# Antibody Fv mutations against a bacterial glutathione S-transferase domain protein

Target, glutathione S-transferase domain protein: MIILHIAKRKDWEDGLEKGEYSPRSLSFEGFIHCSTAEQIINIANANFKNEKGLVLLCIDSSKVKAEIHFEKGGREYYPHIYGPLNLDAVVKTCEFEPGLDGNFSLPAGVEELVRLFK

Starting Fv, each chain numbered sequentially: VH: EVQLQQSGAELVRPGALVKLSCKASGFTVRDYPMHWVKQRPEQGLEWIGWIYSRNGRIIYDPRFRGKASITADTSSNTAYLQLSSLTSEDAAVYYCATLVFYPGDGMEYWGQGTTLTVSA VL: DIQMTQSPSSLFASLGGKVTITCKASQDVSRELAWFQHKPGKGPRLLIHYASNLQPGIPSRFSGSGSGRDYSFSISNLEPEDIATYYCLQYYEGGTFGGGTKLEIK

Predicted structure:
Amino acid sequence: MIILHIAKRKDWEDGLEKGEYSPRSLSFEGFIHCSTAEQIINIANANFKNEKGLVLLCIDSSKVKAEIHFEKGGREYYPHIYGPLNLDAVVKTCEFEPGLDGNFSLPAGVEELVRLFK
Amino acid sequence: EVQLQQSGAELVRPGALVKLSCKASGFTVRDYPMHWVKQRPEQGLEWIGWIYSRNGRIIYDPRFRGKASITADTSSNTAYLQLSSLTSEDAAVYYCATLVFYPGDGMEYWGQGTTLTVSA
Amino acid sequence: DIQMTQSPSSLFASLGGKVTITCKASQDVSRELAWFQHKPGKGPRLLIHYASNLQPGIPSRFSGSGSGRDYSFSISNLEPEDIATYYCLQYYEGGTFGGGTKLEIK
Repeated sequence: MIILHIAKRKDWEDGLEKGEYSPRSLSFEGFIHCSTAEQIINIANANFKNEKGLVLLCIDSSKVKAEIHFEKGGREYYPHIYGPLNLDAVVKTCEFEPGLDGNFSLPAGVEELVRLFK
Repeated sequence: EVQLQQSGAELVRPGALVKLSCKASGFTVRDYPMHWVKQRPEQGLEWIGWIYSRNGRIIYDPRFRGKASITADTSSNTAYLQLSSLTSEDAAVYYCATLVFYPGDGMEYWGQGTTLTVSA
Repeated sequence: DIQMTQSPSSLFASLGGKVTITCKASQDVSRELAWFQHKPGKGPRLLIHYASNLQPGIPSRFSGSGSGRDYSFSISNLEPEDIATYYCLQYYEGGTFGGGTKLEIK
């Protein structure tokens, strides 16, 4: 299935150079925060309102080498990746920019991608 | 409901070793990072490190390497902080916590603290 | 290793007034900075995460701002319950608390 991650562009570009993506949440929280397509916009608006310089990673969970667990965060269960993300698991990246009101919308093609990977 | 219950106050001698415990309820220690924080009146709060028991990862602040050892026992749902070669500088209140600050997908819970006294 | 410089170390203020506390990081922490309230006999309490995001249940008179290396925390309309020590925490790489600010209200 496709799971989604909001990356800072600089962290994603560093991962491309180094051959694996390791966001800072690994050093303090121990996992990479991911969301389903149904969760991602609420998460984006809660955490990143008005923030520029973000990239949405579309990840094929079946290709992720690290452990993935759906765990309760707040009121819902979220996919968490417990280690660095291998780059070949990322099947699409999208510019992820807030609108004029500072809120986000799902980039074009992401819903179709989610359907194709079930 | 989530609760972190820490072991009681400790009075120990210089040079000794102590092991503090933090029992979790309402979530599984295996699935969330367990942090330890030291509090002294004049130095404030200091982050010691964390353990993630599912994969065995442990991270320490460099100032606590060789002083602190963080472990967990998933069968008893308990995290531990071991402090070695105790000195007066180790006398403090120690907190355990699970800290995930991501709104919508996060947790913040603290234990009540354990007071460690080091006396000759 | 990221260092946090918190200022001032102590404050005196009047009820109904406003105070501002600052933290400066030794390097860019990309807004991964939290503010905590700590009262004697209790564990710390998270007020603000990601520089400016107020935790549920925390009054809007608490606020945070900043980016890069420079962060500010303010309390307006001070109340007696605000007597506490306040800490910033960077969580960009490991964790580092600021030195704390003891707030007294008269």

All structures and binding effects here are computed estimates, untested by experiment.

## Heavy Tyr32 to Arg

Q: After this mutation, does predicted binding go down?

A: No, it stays level, and the starting design remains the incumbent. Arginine keeps tyrosine's hydrogen bond to the target Lys72 backbone and adds a salt bridge with target Glu71, to no evident benefit.

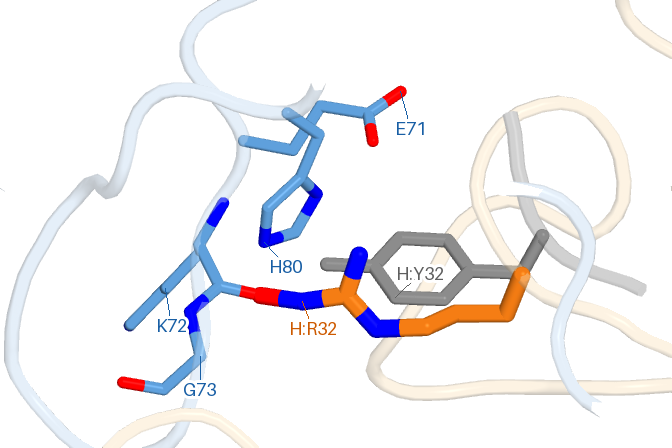
Heavy Tyr32 (gray) to Arg (orange), with target Glu71, Lys72, Gly73 and His80 in blue. Dashes in these pictures mark polar contacts in a single prediction; some don't hold up in repeat predictions, and the text doesn't count them.

## Heavy Leu99 to Val, heavy Asp105 to Ser, light Tyr50 to Trp

Q: Is this variant a predicted upgrade over the incumbent?

A: No, it is a large downgrade, with no reliably modelled complex. In the incumbent, heavy Leu99 rests against target Phe28, heavy Asp105 hydrogen-bonds to target His33 and His80, and light Tyr50 hydrogen-bonds to target Glu51. Disturbing any of these could be responsible.

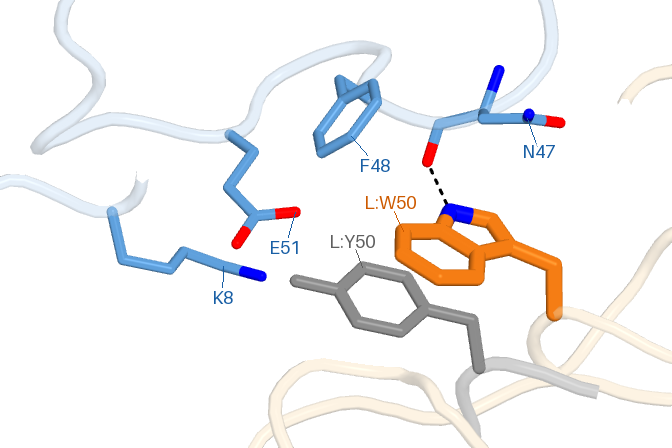
Light Tyr50 to Trp, with target Lys8, Asn47, Phe48 and Glu51.

## Light Glu93 to Asp

Q: How does this mutation alter the modelled interaction?

A: It leaves it essentially unaltered and is dropped. Either acid in CDR-L3 only grazes target Ser27, though heavy Trp50 gains a hydrogen bond to the target Phe28 backbone.

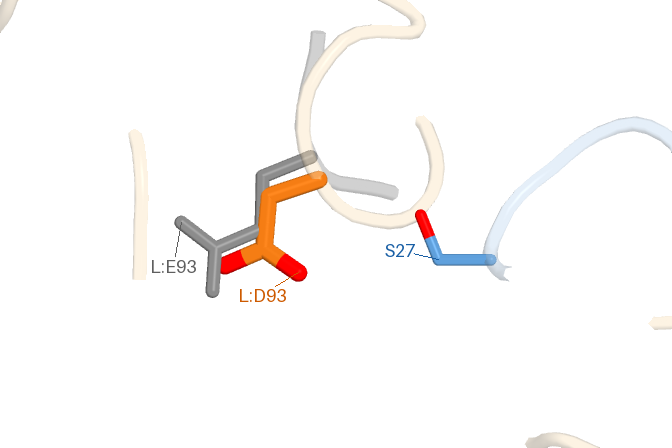
Light Glu93 to Asp, with target Ser27.

## Heavy Tyr32 to Ser

Q: How would you characterise the impact on the bound state?

A: Its predicted stability is similar, so tyrosine stays. Serine loses the hydrogen bond to target Lys72, and heavy Asp31 loses one to target Tyr82, suggesting that these CDR-H1 bonds contribute little.

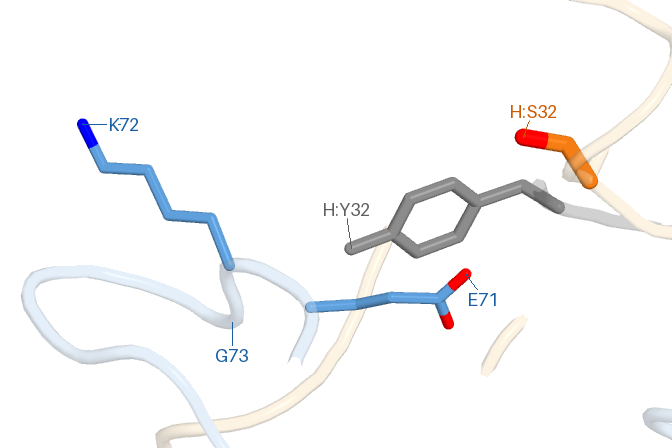
Heavy Tyr32 to Ser, with target Glu71, Lys72 and Gly73.

## Heavy Arg54 to Gly, light Glu32 to Lys, light Gly94 to Leu

Q: A colleague expects this variant to bind more poorly than the incumbent. Do the predictions agree?

A: No, predicted binding is far stronger, and it becomes the incumbent. The pose shifts, and light residue 32 in CDR-L1, its charge reversed, trades a salt bridge with target Lys8 for one with target Glu29. Heavy Gly54 gives up arginine's contact with target His69, while light Leu94 keeps a backbone hydrogen bond to target Ser27.

Among other changes, heavy Arg30 pairs with target Glu67, and heavy Asp31 escapes the like charge of target Glu71. Better charge matching may explain the gain, but this variant cannot single out one mutation.

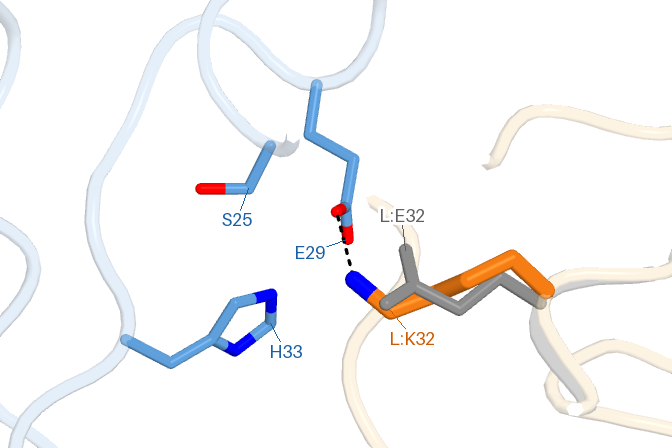
Light Glu32 to Lys, the old binder overlaid on the new pose, with target Ser25, Glu29 and His33.

## Light Lys32 to His

Q: Does predicted binding fall after this mutation?

A: Yes, sharply, so lysine stays. Histidine, mostly uncharged, lies against target Arg24 instead of pairing with target Glu29. The pose shifts, and heavy Arg30 loses target Glu67. Lysine's salt bridge therefore seems to anchor the better arrangement.

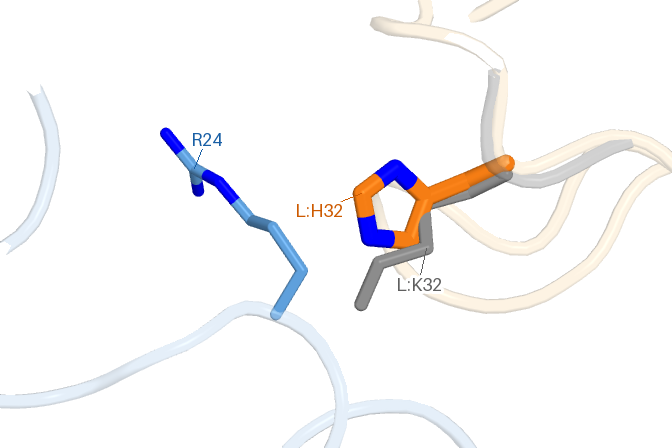
Light Lys32 to His, the old binder overlaid on the new pose, with target Arg24.

## Light Tyr91 to Arg

Q: Is arginine here an upgrade for predicted binding?

A: No, it is a steep downgrade, and its placement is uncertain. The incumbent's tyrosine packs against target Phe28 and Glu29. Arginine might seem suited to that glutamate, but the aromatic packing probably matters more.

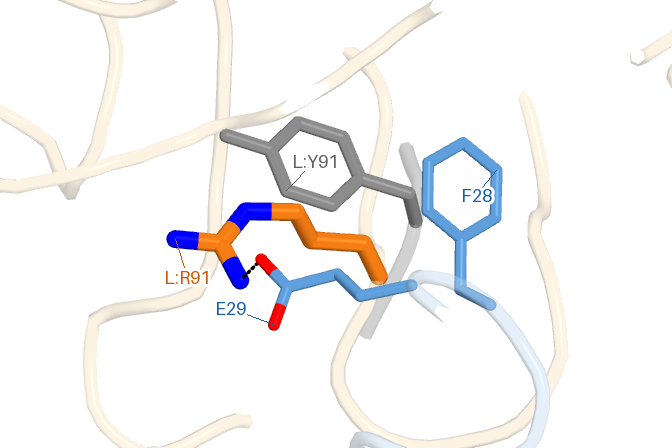
Light Tyr91 to Arg, with target Phe28 and Glu29.

## Heavy Gly54 to Ile, heavy Val100 to Leu, light Lys32 to Glu

Q: How do these mutations alter the computed interaction?

A: It is greatly diminished, and none is kept. Heavy Ile54 reaches target His69 and Tyr82, and heavy Leu100 retains contact with target Phe31. Light Glu32 swaps target Glu29 for salt bridges with target Lys8 and Arg24, while the shifted pose returns heavy Asp31 near target Glu71. The charge reversal is a likely culprit, since histidine there also fares badly, but it is not isolated.

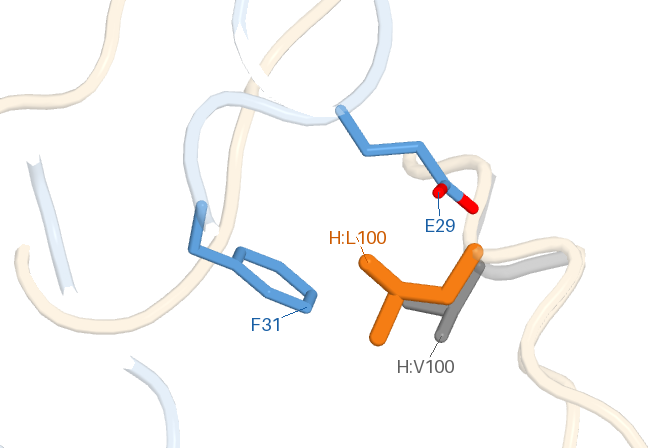
Heavy Val100 to Leu, the old binder overlaid on the new pose, with target Glu29 and Phe31.

## Heavy Val100 to Leu, light Glu93 to Ser, light Gly95 to Pro

Q: What happens to the modelled bound state?

A: It is severely destabilised, leaving no dependable structure. The incumbent keeps heavy Val100 against target Phe31, light Glu93 paired with target Arg24, and light Gly95 brushing target Phe28. Proline may distort CDR-L3 by stiffening its backbone, but the cause is unresolved.

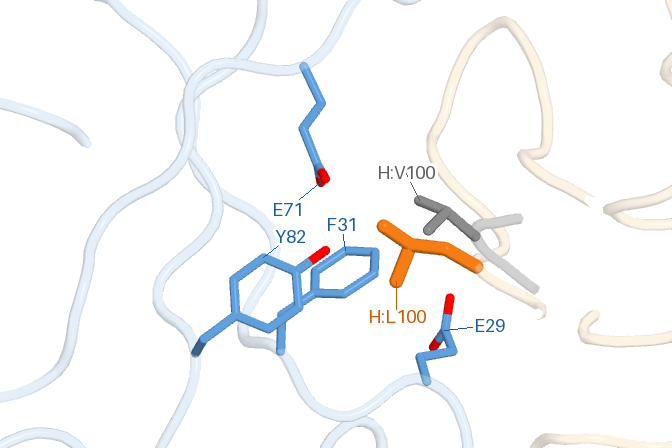
Heavy Val100 to Leu, the variant overlaid on the earlier pose, with target Glu29, Phe31, Glu71 and Tyr82.

## Heavy Pro33 to His

Q: Is a colleague justified in expecting weaker binding?

A: No, predicted binding is stronger, making this the incumbent. Histidine in CDR-H1 keeps proline's packing on target Tyr82 and also reaches target Gly30. The larger ring's coverage may outweigh two losses: heavy Arg30's salt bridge with target Glu67 and heavy Val100's contact with target Phe31.

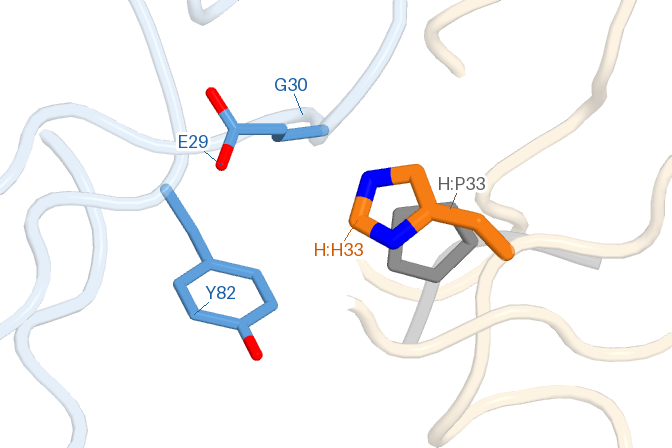
Heavy Pro33 to His, with target Glu29, Gly30 and Tyr82.

## Light Tyr91 to Arg, alongside heavy His33

Q: In this background, does the mutation lower predicted binding?

A: Yes, drastically, and again no trustworthy pose emerges. Tyrosine stays, its packing against target Phe28 and Glu29 apparently just as important here.

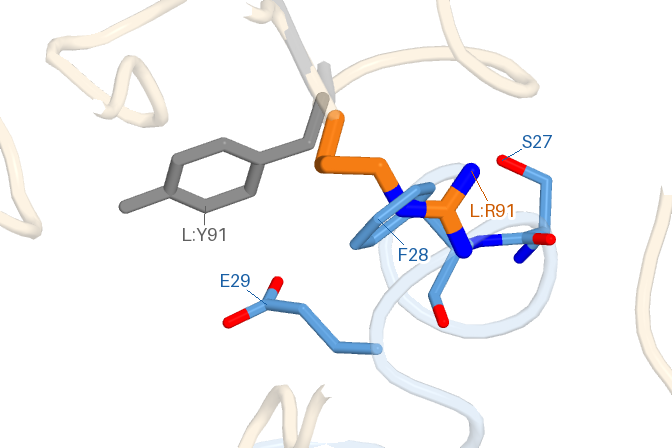
Light Tyr91 to Arg, the variant overlaid on the earlier pose, with target Ser27, Phe28 and Glu29.

## Light Glu93 to Ser

Q: Is serine a predicted upgrade over the incumbent?

A: No, it is a sideways move, and glutamate stays. Serine still touches target Arg24 but cannot form the salt bridge, which appears dispensable. This mutation alone is thus unlikely to explain the loss in the variant containing light Pro95.

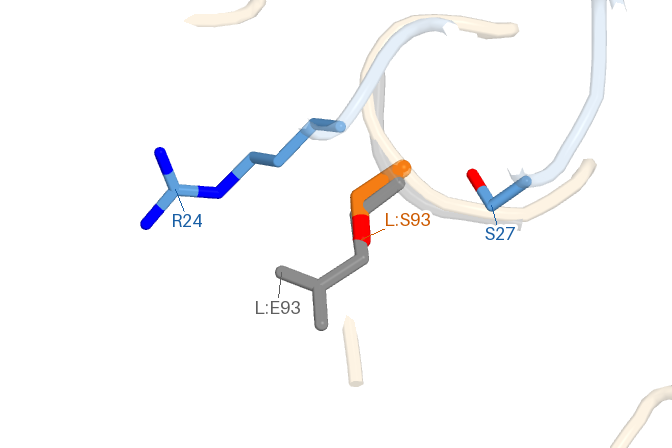
Light Glu93 to Ser, with target Arg24 and Ser27.

## Heavy His35 to Tyr, heavy Arg57 to Tyr, light Glu93 to Gln

Q: How does this combination change the predicted interaction?

A: It is much diminished, and the binder cannot be placed with confidence. In the incumbent, heavy His35 meets target Phe28, heavy Arg57 meets target Pro84, and light Glu93 pairs with target Arg24. Since that pairing seems optional, suspicion falls on the heavy mutations, perhaps through crowding around target Phe28.

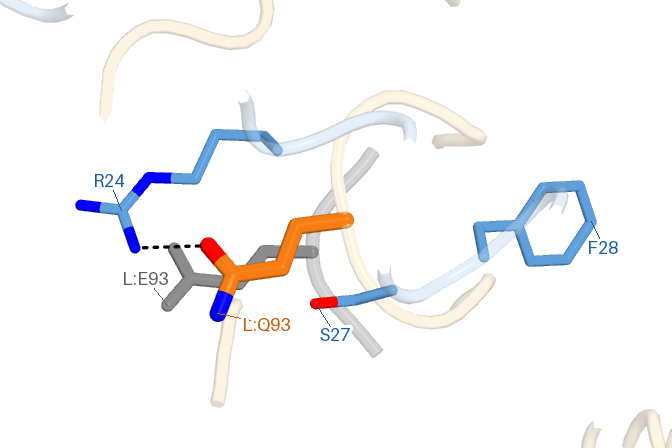
Light Glu93 to Gln, with target Arg24, Ser27 and Phe28.

## Light Leu94 to Gly

Q: How does this reversion affect the computed bound state?

A: It is practically unaltered, and leucine stays. The hydrogen bond to target Ser27 uses the binder's backbone, so glycine makes it too. Leucine probably contributes little to the earlier triple mutation's gain.

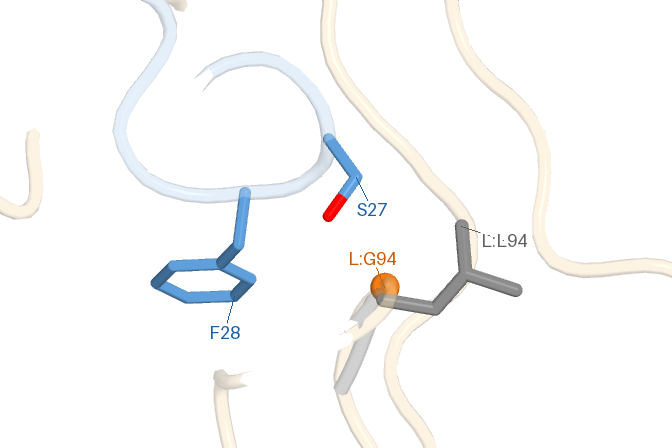
Light Leu94 to Gly, with target Ser27 and Phe28.

## Light Leu94 to Ile

Q: A colleague suspects isoleucine weakens binding. Would you agree?

A: No, predicted binding is comparable, and the incumbent stands. The backbone bond to target Ser27 again survives, consistent with side-chain shape mattering little here.

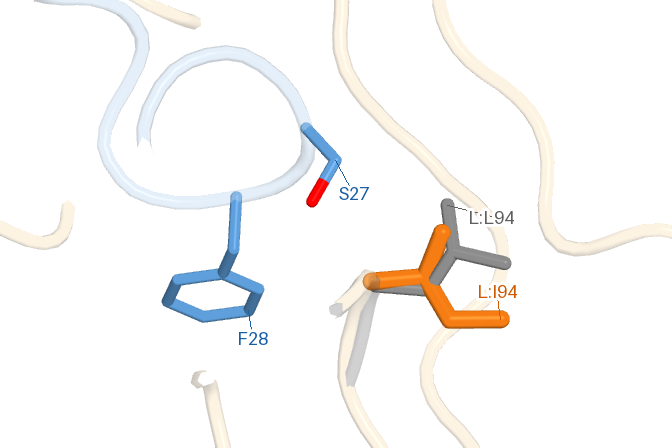
Light Leu94 to Ile, with target Ser27 and Phe28.

## Heavy Met107 to Lys

Q: Does predicted binding drop with this mutation?

A: No, it rises, and the variant becomes the incumbent. Neither side chain at this CDR-H3 position touches the target consistently, so the contacts do not explain the gain.

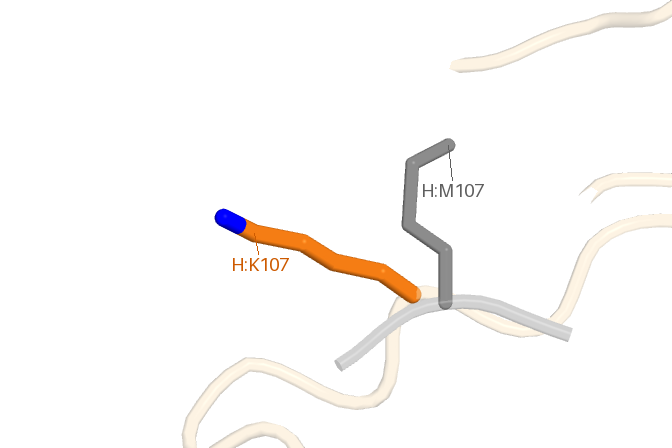
Heavy Met107 to Lys, with no target residue close enough to draw.

## Heavy His33 to Phe

Q: Is phenylalanine an upgrade for modelled binding?

A: No, it is a sideways move, so histidine stays. Both rings cover target Gly30 and Tyr82, suggesting that a flat ring is what counts. Heavy Tyr52 loses its hydrogen bond to target Glu67, and heavy Arg57 leaves target Pro84, without evident net cost.

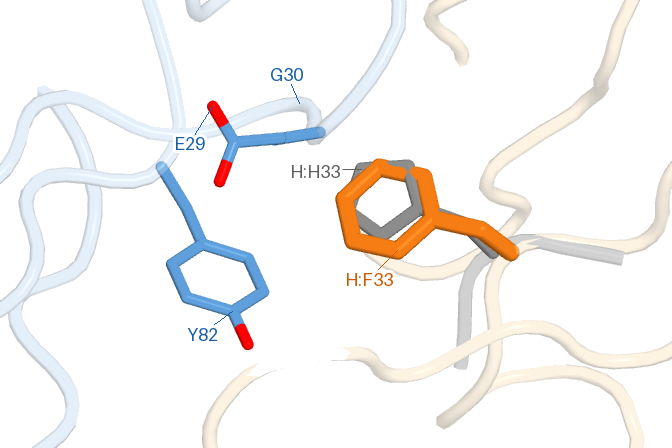
Heavy His33 to Phe, with target Glu29, Gly30 and Tyr82.

## The overall best design

The best design carries heavy Pro33 to His, Arg54 to Gly and Met107 to Lys, plus light Glu32 to Lys and Gly94 to Leu. It is predicted to bind far better than the start, through a confidently modelled interface.

Its sequence: VH: EVQLQQSGAELVRPGALVKLSCKASGFTVRDYHMHWVKQRPEQGLEWIGWIYSGNGRIIYDPRFRGKASITADTSSNTAYLQLSSLTSEDAAVYYCATLVFYPGDGKEYWGQGTTLTVSA VL: DIQMTQSPSSLFASLGGKVTITCKASQDVSRKLAWFQHKPGKGPRLLIHYASNLQPGIPSRFSGSGSGRDYSFSISNLEPEDIATYYCLQYYELGTFGGGTKLEIK

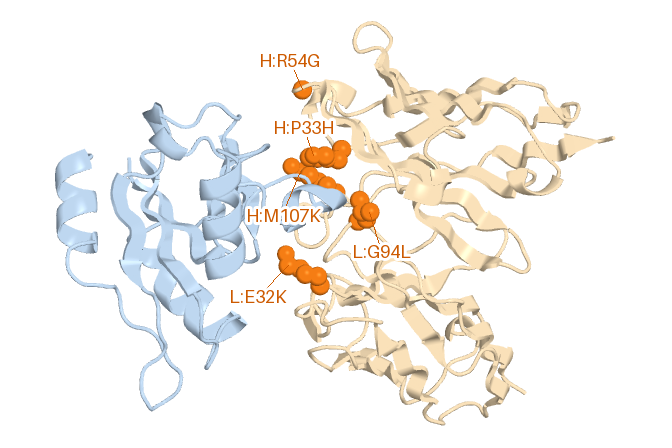
The final complex, target pale blue and binder pale orange, with side chains that differ from the start as orange spheres.

## What this target wants

The predictions favor a largely aromatic and hydrophobic pocket around target Phe28, formed by heavy His35, Trp47, Trp50, Leu99 and Phe101 with light Leu89 and Tyr91. They also favor a positive lysine at light 32 facing target Glu29, and histidine or phenylalanine at heavy 33 over target Gly30 and Tyr82. Lysine at heavy 107 helps for reasons unknown. Light 93 and 94, beside target Arg24 and Ser27, tolerate every single mutation tried.

The predictions argue against giving up light Lys32 or replacing light Tyr91 with arginine. Other mutations around target Phe28 deserve caution, though they are tested only in combinations. An extra salt bridge does not by itself improve predicted binding, since its partner and the resulting pose appear to matter more.